Biochemist: The target is a NIPSNAP domain-containing protein from Actinomycetota: MFQLRIYTLRTPRALQQYAAVHWARHVVTFPCFGVHTHGVWTESDGDAHRLVALISFRRDADPGRITGEVMASAEFAADMAGFDADDIVAVQTMLLDPATCSPLH

The starting design is a 72-residue minibinder: SKELSMLKFTSMQMLAMSGVDMGAPLAAVGDSDEKKIEPLIKALEDALSKSKSPGSREVFTRLIKELKAFQN

A model of the two together, with the target as the first chain:
């Protein structure tokens, strides 16, 4: 099961920091929770300051429970150290099932 | 406070999973933490009432409790 996550950042500086520092940490720590990162992108249009991440959850997982476990964890707190969470002004998500043609399953 | 900022961030992430877009207006209201908390609690309560996922319901319940403690 895959999930697309879209984060809107208040400023281009916050976007660059979130992408370069904090999502880099998440890529390393999330596998401990059965969460795997398949891609992290920043939007090419600078006006919206968006980061897009594609993740997957281990089989038979409840995404809500896993998300809650991650965000309550010491690992997530350490990942976010040095970032002002108030700079994240919106979050959008979409749960996805791969189509048969998808190279990513 | 940092604790409140992280609670707001966690809440935004959980609400997004339920299809609720809190958007910049709610997250960016910076005049008072009380103004940010009450609309957030109401959104979490609405999401809880609609959620069928046992895991999400557990997290929503915890977030509502923790946020209400900040109002007192």
């Amino acid at each position: 099961m895959f999930q697309l996550r879209i984060y809107t950042l208040r400023t281009p500086r916050a976007l660059q920091q979130y992408a370069a520092v904090h999502w880099a940490r998440h890529v390393v720590t999330f596998p401990c929770f059965g969460v795997h990162t398949h891609g992290v992108w920043t939007e090419s249009d600078g006006d919206a300051h968006r980061l897009v991440a594609l993740i997957s959850f281990r089989r038979d997982a409840d995404p809500g429970r896993i998300t809650g476990e991650v965000m309550a964890s010491a690992e997530f707190a350490a990942d976010m150290a040095g970032f002002d969470a108030d700079d994240i002004v919106a979050v959008q998500t979409m749960l996805l099932d791969p189509a048969t043609c998808s190279p990513l399953h | 406070s940092k604790e409140l900022s992280m609670l707001k961030f966690t809440s935004m992430q959980m609400l997004a999973m339920s299809g609720v877009d809190m958007g910049a207006p709610l997250a960016a209201v910076g005049d008072s933490d009380e103004k940010k908390i009450e609309p957030l609690i109401k959104a979490l309560e609405d999401a809880l009432s609609k959620s069928k996922s046992p895991g999400s319901r557990e997290v929503f319940t915890r977030l509502i409790k923790e946020l209400k403690a900040f109002q007192n």

Where do they meet?

Structural biologist: Every structure and outcome here is computed rather than measured. The binder's first helix lies between target strands carrying Arg5, Tyr7 and Val91 and target helices carrying Met71, Phe76 and Met80. Its fourth helix sits near target Asp62 and Gly68.

Biochemist: What happens with M14Q, A24V, A27L and G55K?

Structural biologist: Predicted binding is far weaker, with no reliable placement. Originally, binder Met14 rests against target Gly64 and Thr67, and binder Gly55 makes a backbone hydrogen bond to target Asp62. Disturbing either could matter, but the mutations cannot be separated.

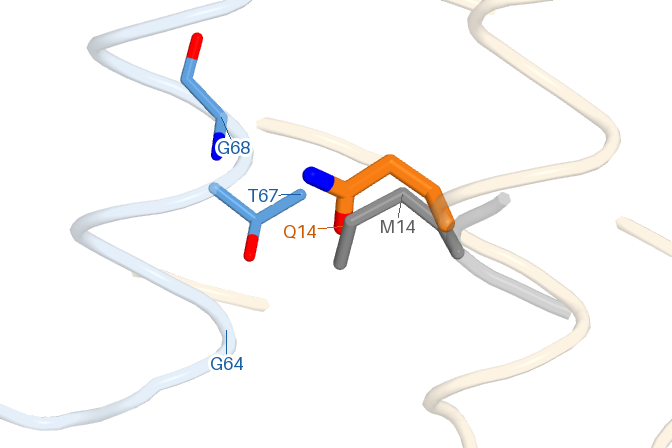
M14Q near target Gly64, Thr67 and Gly68, with the old side chain gray, the new one orange and target residues blue. Here and below, any dashes link polar atoms that lie close in one sampled model; the text goes by what most predictions agree on, which may be fewer bonds.

Biochemist: And M6F, F9K, A16E and V59I?

Structural biologist: This is a far poorer predicted binder, and its pose is uncertain. Binder Phe9 normally nestles among target Tyr7, Phe76, Met80, Ala85 and Ile88. Burying a charged lysine there is one plausible cost.

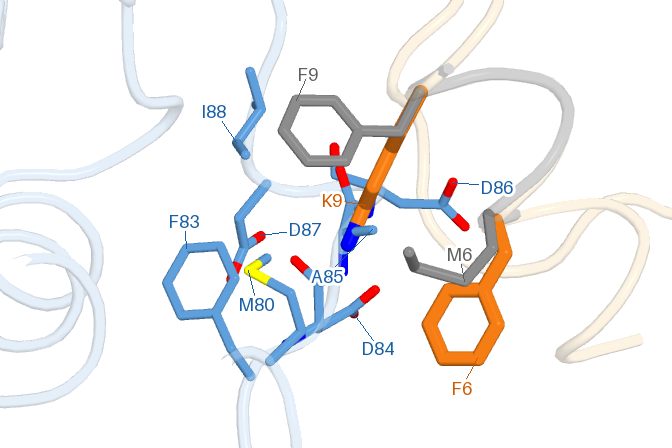
F9K and M6F, laid onto the parent's pose, near target Met80, Ala85 and Ile88.

Biochemist: What about K8Y, A16D, E58Q and R62A?

Structural biologist: The calculation strongly disfavors it and finds no convincing pose. The mutations remove the charges pairing binder Lys8 with target Asp86 and binder Glu58 with target Arg65, and introduce one where alanine meets target Val91.

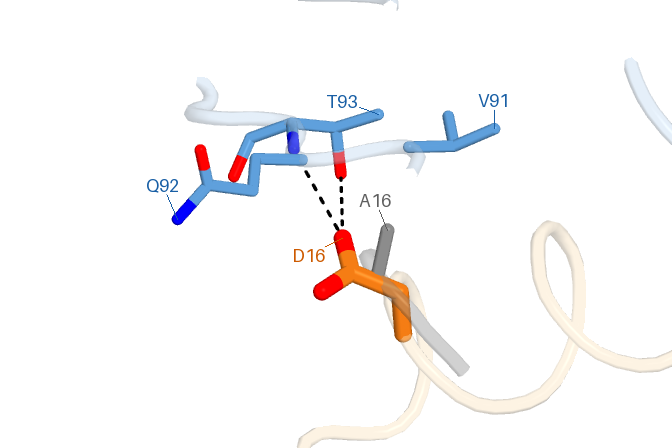
A16D beside target Val91, Gln92 and Thr93.

Biochemist: How does A16G fare alone?

Structural biologist: It is predicted to bind worse. Glycine still hydrogen-bonds through its backbone to target Thr93, but packing against target Val91 and Gln92 disappears. Alanine's methyl group probably fills that space and steadies the first helix.

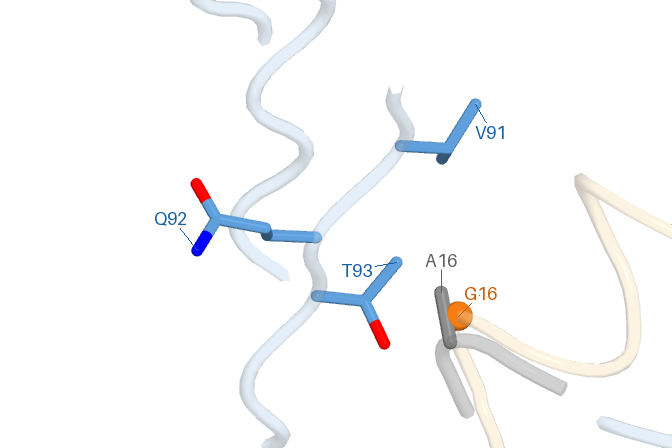
A16G beside target Val91, Gln92 and Thr93.

Biochemist: And M12L, M17E, S56M and T61I?

Structural biologist: Predicted binding is about the same, so the starting design remains the parent sequence. Binder Glu17 gains polar contacts with target Gln3 and Arg5, and binder Met56 meets target Gly64. However, binder Leu12 only grazes the strand that methionine covered, and the salt bridge to target Arg65 goes. Gains and losses may cancel.

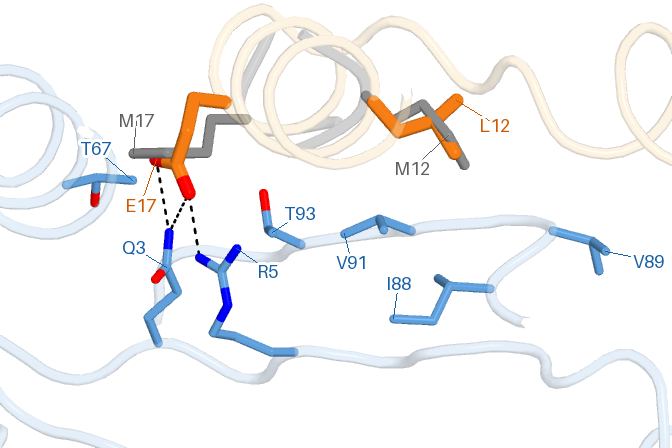
M17E and M12L near target Gln3, Arg5, Val89 and Val91.

Biochemist: What do S5G, M14T, A27F and G55D do?

Structural biologist: The modelled interaction gets much weaker, leaving no trustworthy pose. Binder Ser5 loses the hydroxyl available to target Asp86, and the new aspartate might repel target Asp62, though neither cause is established.

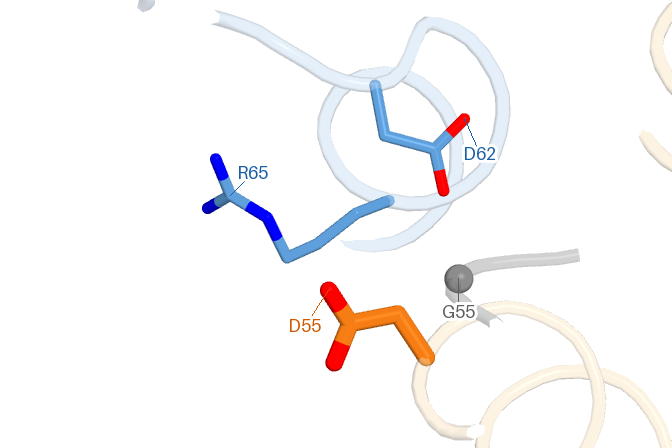
G55D near target Asp62 and Arg65.

Biochemist: What about S56M by itself?

Structural biologist: It is predicted to bind far better and becomes the parent sequence. Serine in the binder's fourth helix scarcely reaches the target, whereas methionine lies against target Gly64. Glycine leaves a helix's backbone exposed, and a long, flexible side chain can plausibly cover it. The accompanying mutations apparently masked this benefit earlier.

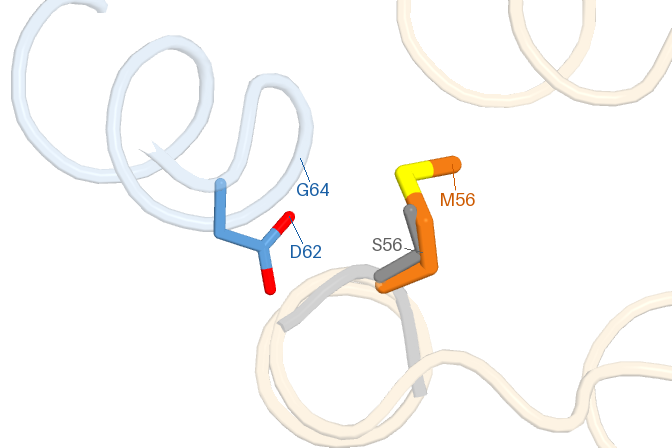
S56M near target Asp62 and Gly64.

Biochemist: From there, what about S5K, A16L, M17T and D33Y?

Structural biologist: Predicted binding is much weaker, and no dependable pose emerges. Leucine may crowd the target strand beside binder position 16, while threonine lacks the reach of binder Met17 toward target Pro63, Thr67 and Thr93.

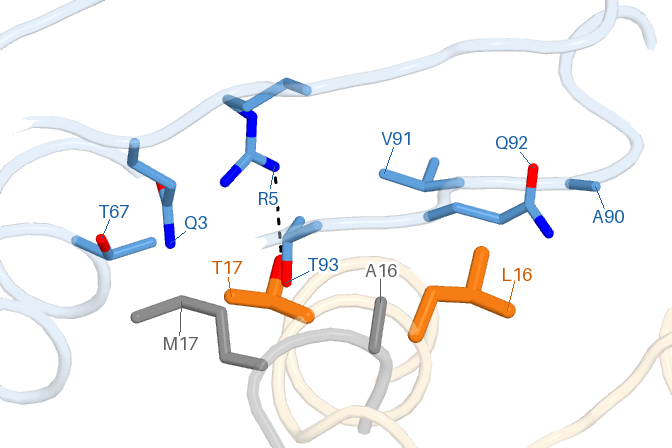
M17T and A16L near target Thr67, Val91 and Thr93.

Biochemist: And M6L, T10I, M17E and P39V?

Structural biologist: This variant is a better predicted binder, and all its mutations enter the parent sequence. Binder Glu17 keeps methionine's contact with target Thr67, adding a hydrogen bond to target Gln3 and a salt bridge with target Arg5. Binder Leu6 trades target Phe76 for Ala77, while binder Ile10 reaches target Phe76 as well as Met71. Binder Val39 makes no lasting contact. Both charge pairing and nonpolar packing may contribute.

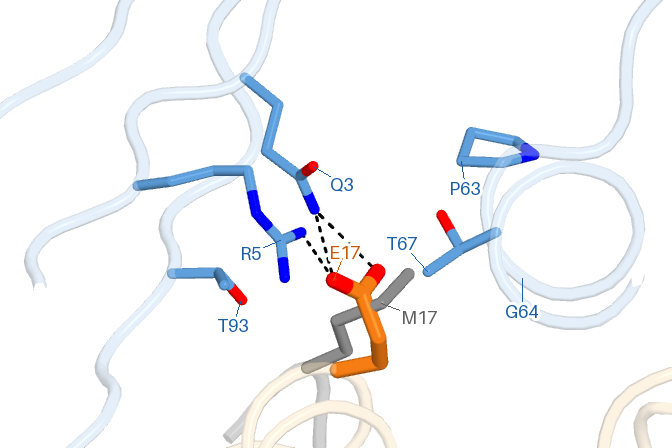
M17E near target Gln3, Arg5 and Thr67.

Biochemist: What follows from L6M, I10T, M14I and E17M?

Structural biologist: The calculation rates it about equal, so the parent sequence stays. The bonds from binder Glu17 disappear, and binder Ile14 retains target Thr67 but loses Gly68. Meanwhile, the fourth helix gains contacts with target Arg65 and Gly68, perhaps compensating. The glutamate therefore seems dispensable.

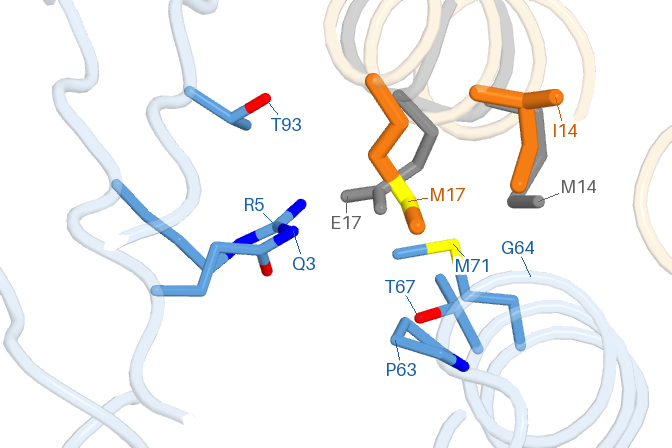
E17M and M14I near target Arg5, Pro63 and Thr67.

Biochemist: How about F9M, E17L, S53F and M56W?

Structural biologist: It is predicted to bind far worse. Binder Met9 misses target Tyr7 and Val91, which the aromatic ring reached, and binder Leu17 cannot make the polar bonds to target Gln3 and Arg5. Binder Trp56 still covers target Gly64. A less completely filled pocket may be part of the cost.

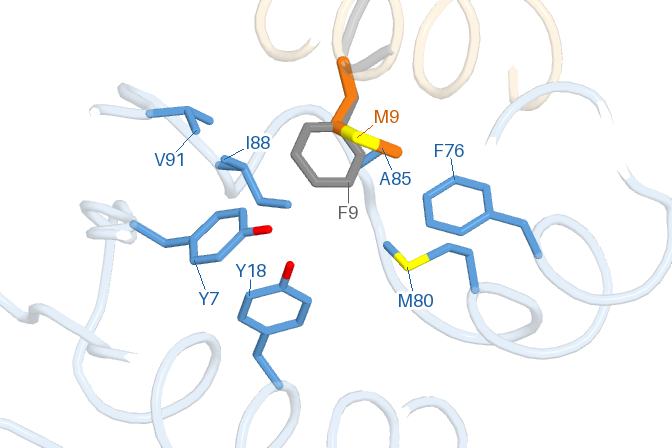
F9M among target Tyr7, Phe76, Met80, Ile88 and Val91.

Biochemist: And M14I, A16G, S32D and S53D?

Structural biologist: This combination is heavily disfavored by the calculation. Binder Asp53 gains a salt bridge with target Arg65, but binder Gly16 loses hold of the strand, and binder Phe9 separates from target Tyr7, Phe76 and Met80. The glycine is a suspect, given its effect alone.

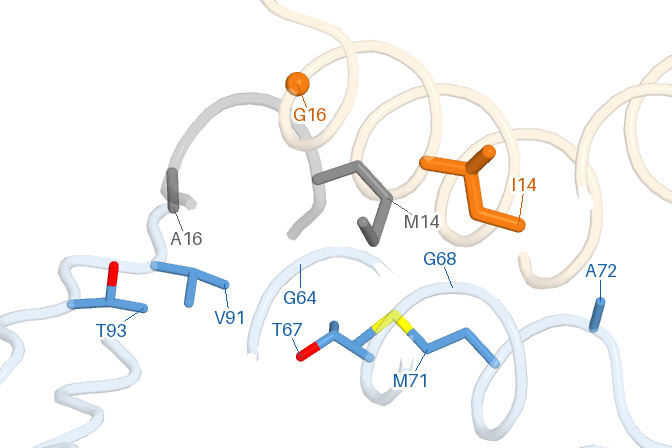
M14I and A16G near target Gly68, Met71, Val91 and Thr93.

Biochemist: What does Q13W do?

Structural biologist: The modelled interaction gets far weaker. Tryptophan in the first helix still touches target Tyr7, Met71 and Val91, but glutamine's hydrogen bonds to target Arg5 and Tyr7 vanish, as does the salt bridge from binder Glu17. Bulk apparently cannot replace that polar network.

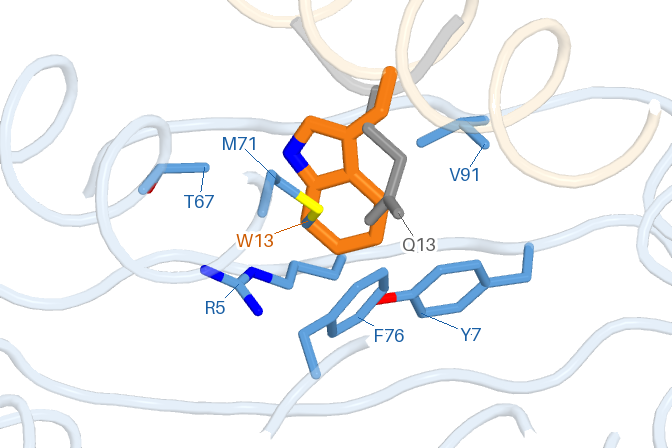
Q13W among target Arg5, Tyr7, Met71 and Val91.

Biochemist: And L6M alone?

Structural biologist: Predicted binding is essentially unchanged, and leucine stays. Both side chains touch target Met80, with methionine reaching target Phe76 instead of Ala77. Either seems to suit this nonpolar patch.

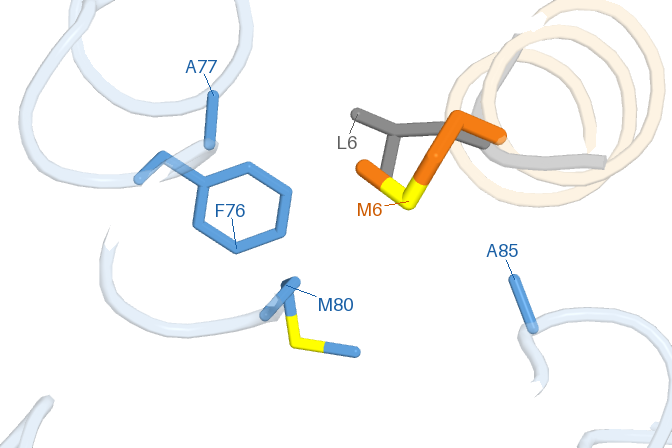
L6M near target Phe76, Ala77 and Met80.

Biochemist: What about L6V, Q13M, M14Y and A16L?

Structural biologist: That gives a much poorer predicted binder. The pose shifts, binder Met13 lacks glutamine's hydrogen bonds, and binder Ser5 and Lys8 let go of target Asp86. Binder Leu16 now lies along target Ile88 through Val91, so its bulk may help displace the helix.

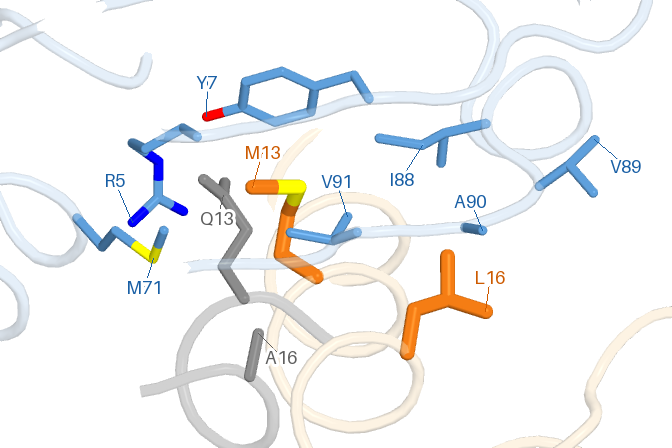
Q13M and A16L near target Arg5, Tyr7, Ile88 and Val91.

Biochemist: And M12V?

Structural biologist: Predicted binding is far weaker. Binder Met12 spans target Val89, Ala90 and Val91, whereas valine reaches only the last of these. It is probably too short, and its branching also suits a helix less well.

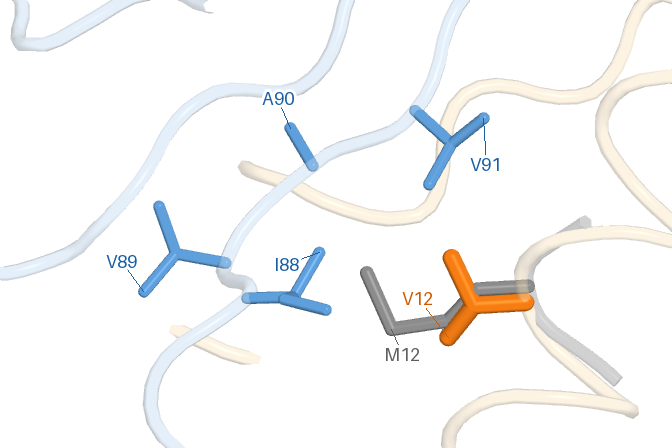
M12V beside target Ile88, Val89, Ala90 and Val91.

Biochemist: Which design is best overall?

Structural biologist: The one carrying M6L, T10I, M17E, P39V and S56M. It is predicted to bind far better than the start, with a confidently modelled interface: SKELSLLKFISMQMLAESGVDMGAPLAAVGDSDEKKIEVLIKALEDALSKSKSPGMREVFTRLIKELKAFQN

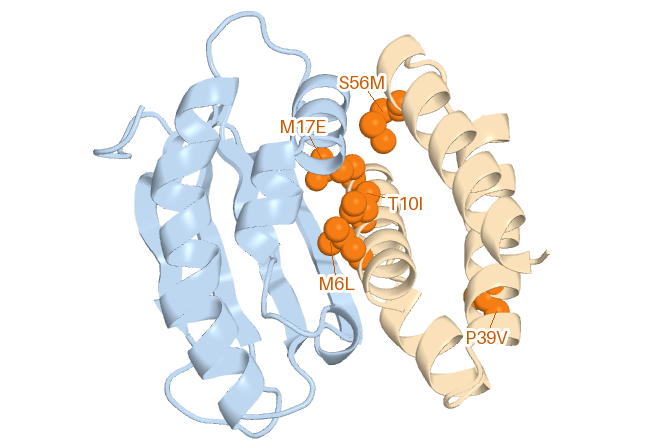
The final complex, with the target pale blue, the binder pale orange and side chains that differ from the start as orange spheres.

Biochemist: So what does this target want from a binder?

Structural biologist: The predictions favor a largely nonpolar helical face with well-placed polar groups. On the binder, that means aromatic Phe9 in the pocket, long Met12 and small Ala16 against the strand, and Gln13 hydrogen-bonding to target Arg5 and Tyr7. Binder Met56 over target Gly64 is the clearest single gain.

Binder position 6 accepts leucine or methionine. Binder Ile10 and Glu17 fit, and Ser5 and Lys8 engage target Asp86, although their individual value is unresolved. The predictions argue against valine at binder position 12, tryptophan at 13 and glycine at 16. Less certainly, because other mutations accompany them, they disfavor replacing binder Phe9 or putting bulk or charge at position 16.